# Reading a minibinder interface on a YbjN domain protein

A tryptophan on a β-strand is the landmark of this site on the target, a YbjN domain-containing protein from Sphingomonadales. Facing it is a 72-residue minibinder. All structures here, and all verdicts on whether a mutation helps, hurts or preserves binding, are computed rather than measured.

Target sequence: MNVRWLLAALAAGVMAPSVAEAATTVTAIRPDGVAEALTNLGYTAELAKDANGDPLINADIGGWQAALMFYECNEKTHDGCQSLQFVANFTPEKKFTAEDAVKFMRNTRFASVSLTQDQSVTMTWDVVTGKGIDLEVFSNAVDMFRSAMDTLGTEVFK

Starting binder: MTDEEADAAARAFLRAHGAEEIFTPKVKKLPDGNFKVFAPYRERGDSRIFSSLLLVDPQGKVKEFQKNIIQR

Predicted complex (target, then binder):
Amino acid sequence: MNVRWLLAALAAGVMAPSVAEAATTVTAIRPDGVAEALTNLGYTAELAKDANGDPLINADIGGWQAALMFYECNEKTHDGCQSLQFVANFTPEKKFTAEDAVKFMRNTRFASVSLTQDQSVTMTWDVVTGKGIDLEVFSNAVDMFRSAMDTLGTEVFK
Amino acid sequence: MTDEEADAAARAFLRAHGAEEIFTPKVKKLPDGNFKVFAPYRERGDSRIFSSLLLVDPQGKVKEFQKNIIQR
């Protein structure tokens, strides 16, 4: 049996792409793959680097500005990152209190809210990818973060 | 209101909030008549570049403001 013939048959198997797409993974190890996953969800994503040289993604997720920070990277090479942090900052004109933040978090799963010294409102959510999580798992995390941003943004800017 | 007027409103808002240098904004008119304005900018006395996303209503009032640090 010729192995090259089996590879040609695999090319014909490309005509069933839904199975191959289900096997797609997302990992902080490959920041360009994370940005591509966001773009495939219909969001904008720009890959950049932070001040330390670690990967950073600037994104627009459903009309909200967000960033994806990369953590547990190699300290010398700034690659091999193991986790992501979704970050969104909201700058209120009307004071948003610590009590407001606690109320939001009590009623919203998977969102951490903190206040800066200047009373800016920061929402974060961490996702451990390790060597990879399924694309659907990543997509659900993005959807949950988007939903949380919609709720918080409504409260901050009312 | 026009894209140019939304751009101007966004620039005025950012300058009132400490912007010293504003890089070319991108303006998108939304179906509801509001405008989303994205503008990288630098604050006085700060070497960091910030990104801003503003929602500007048809009267030129900024209704929403998000600010992030862009690191390059």
């Amino acid at each position: 049996m010729n192995v090259r013939w089996l590879l040609a048959a695999l090319a014909a198997g490309v005509m069933a792409p839904s199975v191959a797409e289900a096997a797609t993974t997302v990992t902080a190890i490959r920041p360009d793959g994370v940005a591509e996953a966001l773009t495939n969800l219909g969001y904008t994503a720009e890959l950049a680097k932070d001040a330390n040289g670690d990967p950073l993604i600037n994104a627009d997720i459903g009309g909200w500005q967000a960033a994806l920070m990369f953590y547990e990277c190699n300290e010398k090479t700034h690659d091999g990152c193991q986790s992501l942090q979704f970050v969104a900052n909201f700058t209120p004109e009307k004071k948003f209190t610590a009590e407001d933040a606690v109320k939001f978090m009590r009623n919203t799963r998977f969102a951490s809210v903190s206040l800066t010294q200047d009373q800016s409102v920061t929402m974060t959510w961490d996702v451990v990818t390790g060597k990879g999580i399924d694309l659907e798992v990543f997509s659900n995390a993005v959807d949950m973060f988007r939903s949380a941003m919609d709720t918080l943004g409504t409260e901050v800017f009312k | 209101m026009t894209d140019e007027e939304a751009d101007a409103a966004a620039r005025a808002f950012l300058r009132a909030h400490g912007a010293e240098e504003i890089f070319t904004p991108k303006v998108k008119k939304l179906p509801d008549g509001n405008f989303k304005v994205f503008a990288p900018y630098r604050e006085r006395g700060d070497s960091r570049i910030f990104s801003s996303l503003l929602l500007v209503d048809p009267q030129g009032k900024v209704k929403e403001f998000q600010k992030n640090i862009i690191q390059r």

## 1. N68L

The N68L variant is predicted to be about as able to bind as the start, and is not kept. Binder Asn68, on strand 5, rests against target Gln65 and hydrogen-bonds to target Asn89. A leucine side chain cannot make that bond, but the variant's pose is too uncertain to show whether anything compensates.

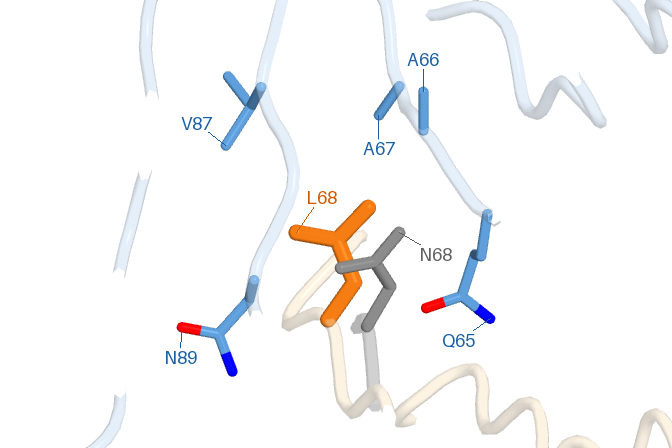
N68L near target Gln65, Ala67 and Asn89, with the old side chain gray, the new one orange and target residues blue. Only one of the repeated predictions is pictured each time, with dashes for its possible hydrogen bonds; only those that persist from model to model count as bonds in the text.

## 2. I70Q

With I70Q, the complex is expected to form less readily. Binder Ile70, on strand 5, only grazes target Asn58, and the glutamine cannot be placed reliably, so the contacts leave this loss unexplained.

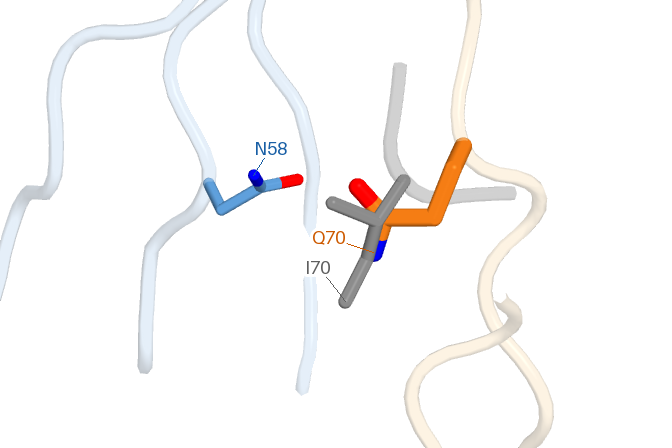
I70Q near target Asn58, with the variant laid onto the earlier design's pose.

## 3. S51L and Q71R

Modeled together, S51L and Q71R appear to impair binding. Binder Ser51, on strand 4, hydrogen-bonds to target Gln65 through both backbone and side chain, while binder Gln71 brushes target Asp50 and Ala51. Losing the serine hydroxyl is a plausible cost, but the new pose is uncertain and neither mutation is isolated.

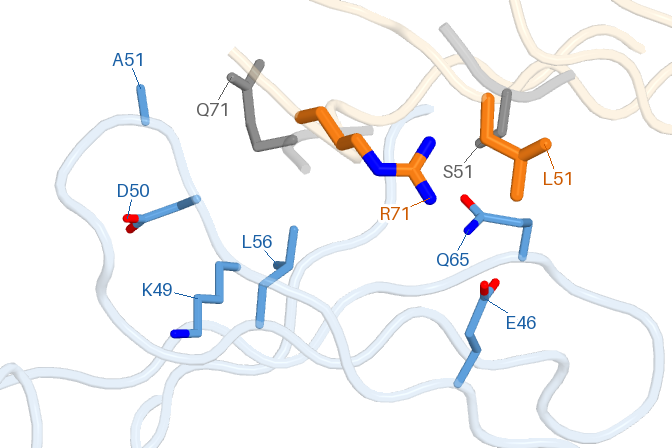
Q71R and S51L with target Asp50, Ala51, Leu56 and Gln65.

## 4. E64F and Q71E

The E64F and Q71E variant is predicted to be less able to bind. Binder Glu64 lies against target Trp64 and Phe157, so an aromatic replacement looks reasonable, yet no dependable pose emerges. The new binder Glu71 might be repelled by target Asp50, though either mutation could be responsible.

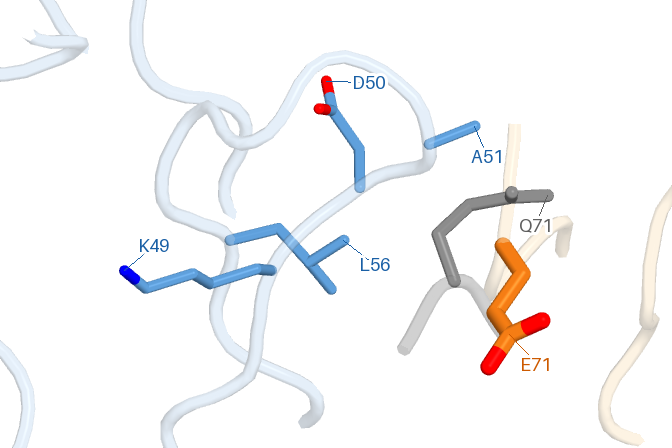
Q71E beside target Lys49, Asp50, Ala51 and Leu56.

## 5. K36D

After K36D, the complex is expected to form less readily. Binder Lys36, on strand 3, donates a hydrogen bond to the backbone of target Gly63. Aspartate is short and cannot act as that donor, a likely explanation although its placement is unresolved.

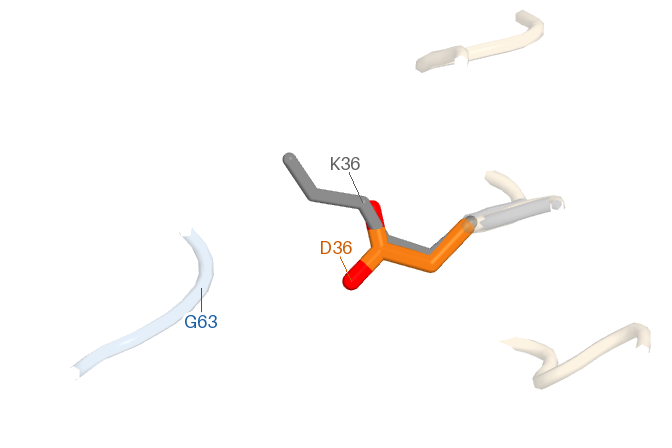
K36D near target Gly63, with the variant overlaid on the earlier design's pose.

## 6. S51D and S52Q

This design models S51D with S52Q, and the pair appears to impair binding. Binder Ser51 hydrogen-bonds to target Gln65, which binder Ser52 hardly reaches. Larger side chains may fit poorly here, but there is no trustworthy pose to check.

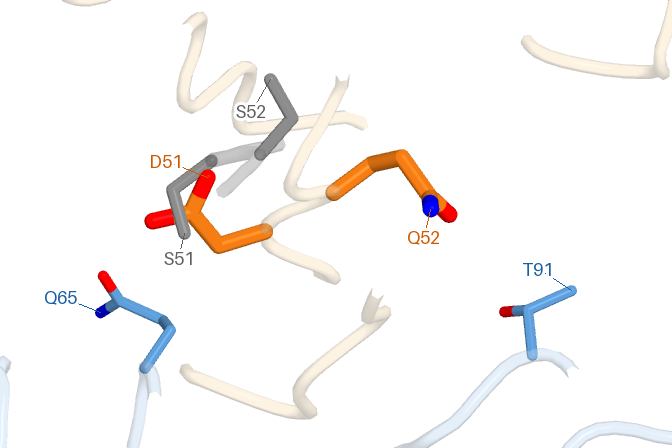
S51D and S52Q with target Gln65 and Thr91.

## 7. Q66S and R72G

Combining Q66S and R72G is predicted to leave the binder less able to bind. Binder Gln66 nestles against target Trp64, Gln65 and Phe90 and hydrogen-bonds to the target backbone at Gln65 and Asn89. Binder Arg72, in the terminal loop, has no lasting partner. Suspicion falls on the shortened side chain at 66, though a double mutant with an uncertain pose cannot settle it.

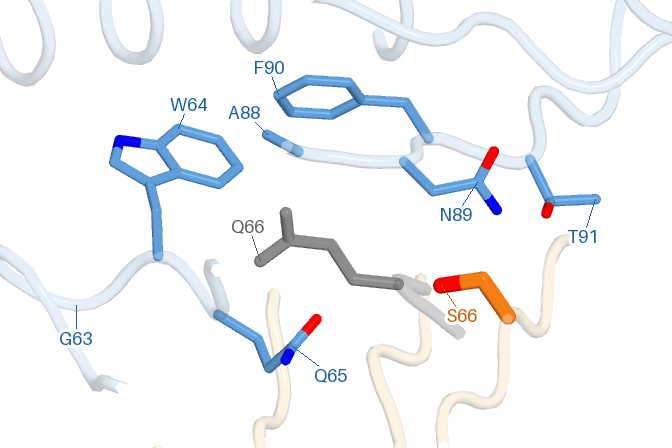
Q66S among target Trp64, Gln65, Asn89 and Phe90.

## 8. S52Q

With S52Q alone, the complex is expected to form less readily. This mutation could therefore account for design 6 without S51D. The binder serine's faint contact with target Gln65 does not explain why, and the new geometry is unclear.

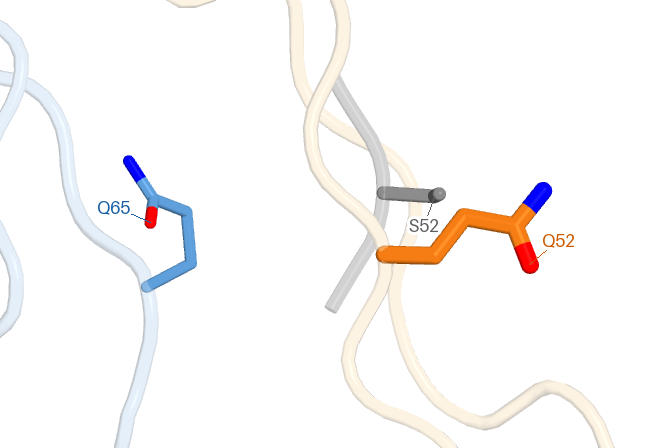
S52Q beside target Gln65.

## 9. Q66L

Here the modeled mutation is Q66L, and it appears to impair binding. Leucine keeps much of binder Gln66's bulk but lacks the amide that bonds to the target backbone. No reliable pose confirms it, but a need for that amide would fit both the leucine and serine results.

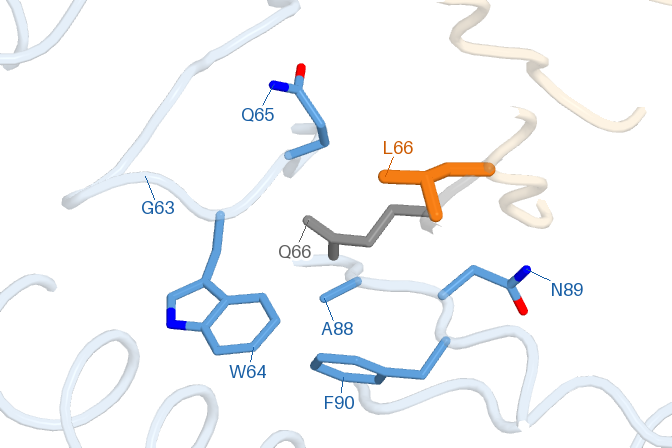
Q66L among target Trp64, Gln65, Asn89 and Phe90.

## 10. K36T

The K36T variant is predicted to bind less well, so the start remains the best design so far. The pose is uncertain, but threonine, like aspartate, is probably too short to reach target Gly63 as binder Lys36 does. Since threonine is neutral, added negative charge cannot explain both losses.

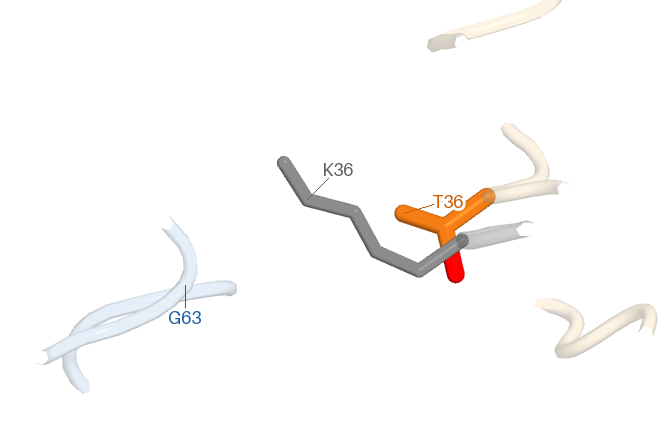
K36T near target Gly63.

## 11. F65L

With F65L, the complex is expected to form far more readily, and this becomes the best design so far. Binder Phe65, on strand 5, leans on target Thr91 and pairs with it backbone to backbone. Leucine keeps the pairing but settles against target Trp64 and Phe157, whose aromatic rings probably suit it better than they suit their previous neighbor, binder Glu64.

The pose shifts as well. Binder Glu64 leaves those rings, and binder Leu53 leaves target Gln65. Binder Phe38 now meets target Gln65, while binder Ile70 gains packing and a backbone hydrogen bond with target Asn58.

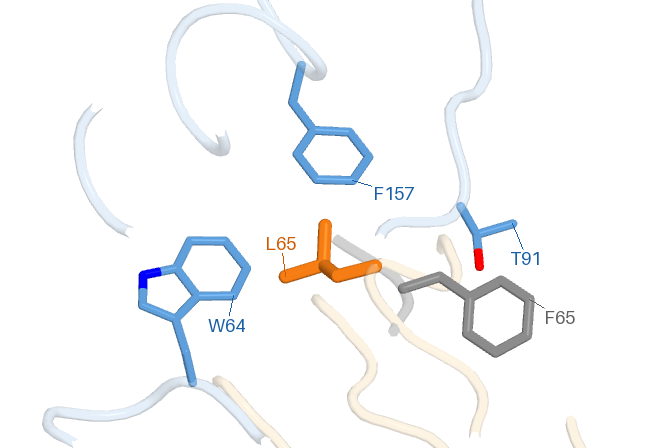
F65L with target Trp64, Thr91 and Phe157.

## 12. N68M and R72Y

Modeled on top of F65L, N68M and R72Y appear to enhance binding greatly, and both are carried forward. Binder Asn68 has a hydrogen bond to target Asn89, whereas methionine stretches across target Gln65, Ala66, Ala67 and Ala88. Binder Tyr72 replaces an unengaged arginine and covers target Asp50, Ala51 and Leu56.

Elsewhere, binder Lys26 gains a salt bridge to target Asp60, and binder Phe38 reaches target Asp60 and Gly63. Both mutations plausibly bury nonpolar surface, so neither can take sole credit.

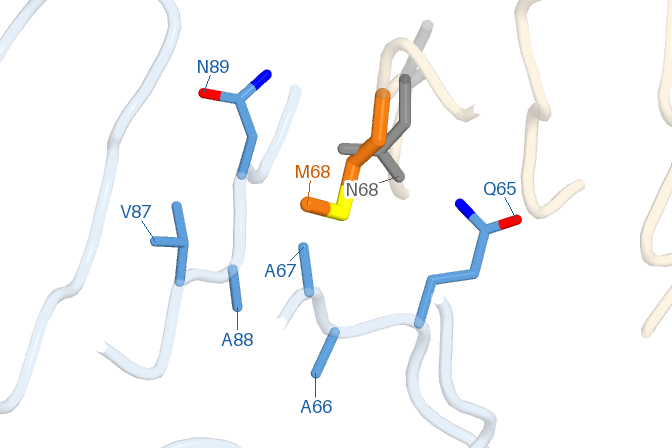
N68M with target Gln65, Ala66, Ala67, Ala88 and Asn89.

## 13. F38V and M68F

The F38V and M68F variant is predicted to bind less well than the best design so far. Binder Val38 still touches target Gln65 but no longer Asp60 or Gly63. Binder Phe68 keeps methionine's partners and adds target Val87 and Asn89. The binder also loses the Lys26 salt bridge, the Lys36 bond to target Gly63 and the Ser51 backbone bond to target Gln65. Either mutation might loosen that side of the interface.

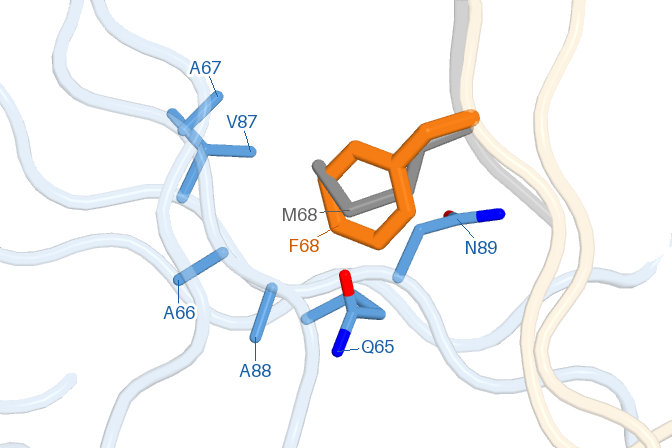
M68F with target Gln65, Ala67, Val87 and Asn89.

## 14. L53T and L65F

With L53T and L65F, the complex is expected to form far less readily. In the best design so far, binder Leu53 lies against target Trp64 and Gln65, and threonine exchanges this for a hydrogen bond to that glutamine. Binder Phe65 returns to target Thr91, leaving target Trp64 and Phe157 to binder Glu64. The binder's Lys26 salt bridge goes, as do its Phe38 contacts with target Asp60 and Gly63. Design 11 suggests the reversion is costly, though L53T may contribute.

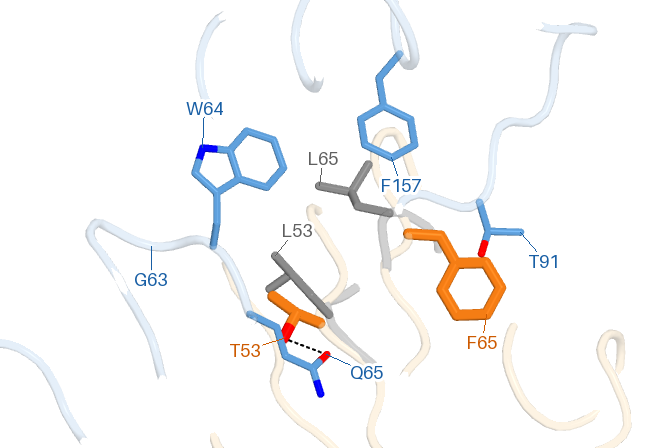
L65F and L53T with target Trp64, Gln65, Thr91 and Phe157.

## 15. M68F

Modeled by itself, M68F appears to impair binding severely. The ring again adds target Val87 and Asn89 to methionine's contacts, and binder Lys63 gains a salt bridge with target Glu93. However, binder Glu64 and Leu65 lose some backbone hydrogen bonding to target Thr91, and binder Tyr72 loses target Leu56. A rigid ring may displace strand 5 where flexible methionine adapts. Why design 13 suffers less with F38V included is unclear.

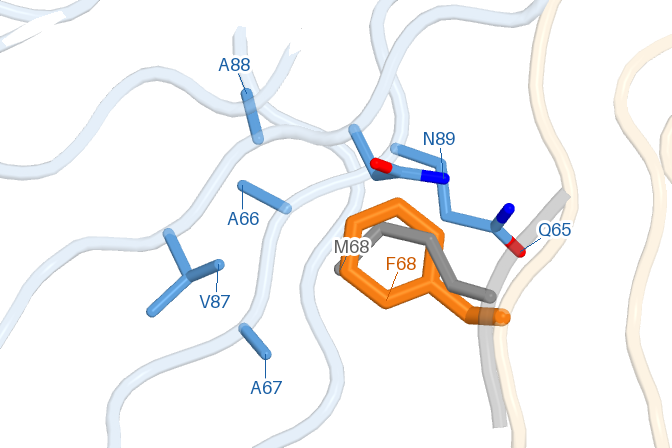
M68F among target Gln65, Ala66, Ala67, Val87, Ala88 and Asn89.

## 16. L65N and I70L

The L65N and I70L variant is predicted to be far less able to bind. Binder Asn65 retains the backbone bonds to target Thr91 and contact with target Phe157, but loses target Trp64. Binder Leu70 engages target Asn58 as isoleucine does. Binder Met68 gains contact with target Asn89, while binder Lys26 loses its salt bridge. A polar amide on the aromatic patch is the likelier cause, although I70L is not tested alone.

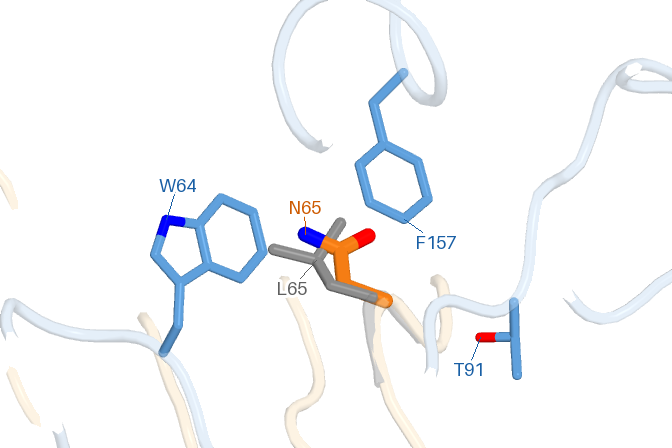
L65N with target Trp64, Thr91 and Phe157.

## What this target wants from a binder

The best overall is design 12, which carries F65L, N68M and R72Y and is predicted to bind far better than the start.

Final binder: MTDEEADAAARAFLRAHGAEEIFTPKVKKLPDGNFKVFAPYRERGDSRIFSSLLLVDPQGKVKELQKMIIQY

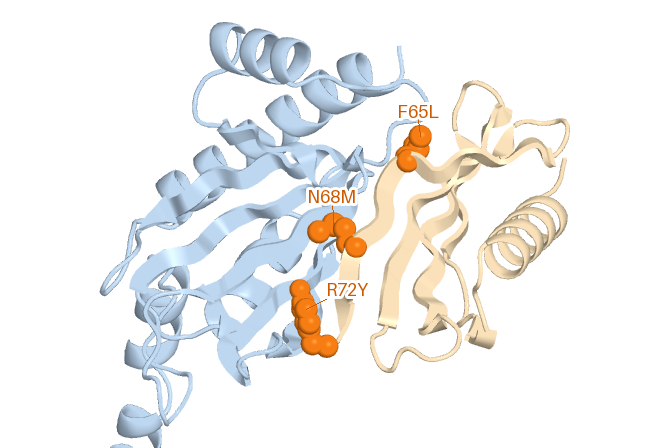
The final complex, with the target pale blue, the binder pale orange and side chains that differ from the start as orange spheres.

The predictions favor a binder strand whose backbone hydrogen-bonds to target Thr91, Asn89 and Asn58. Along it, the clearest preferences are leucine at binder position 65, against target Trp64 and Phe157, and flexible methionine at 68, over the target's alanines. Between them, binder Gln66 offers an amide to the target backbone. Binder Tyr72 extends the packing, though its benefit is seen only together with Met68.

On the binder's other strands, the favored arrangement has a long hydrogen-bond donor at 36, small serines at 51 and 52, nonpolar Phe38 and Leu53 around target Gln65, and Lys26 opposite target Asp60. Of these, only positions 36 and 52 are tested singly.

The predictions argue against phenylalanine at binder positions 65 or 68, glutamine at 52 or 70, a short side chain at 36, loss of the amide at 66 and probably a polar residue at 65. They favor nonpolar side chains that fit while leaving the surrounding backbone hydrogen bonds intact.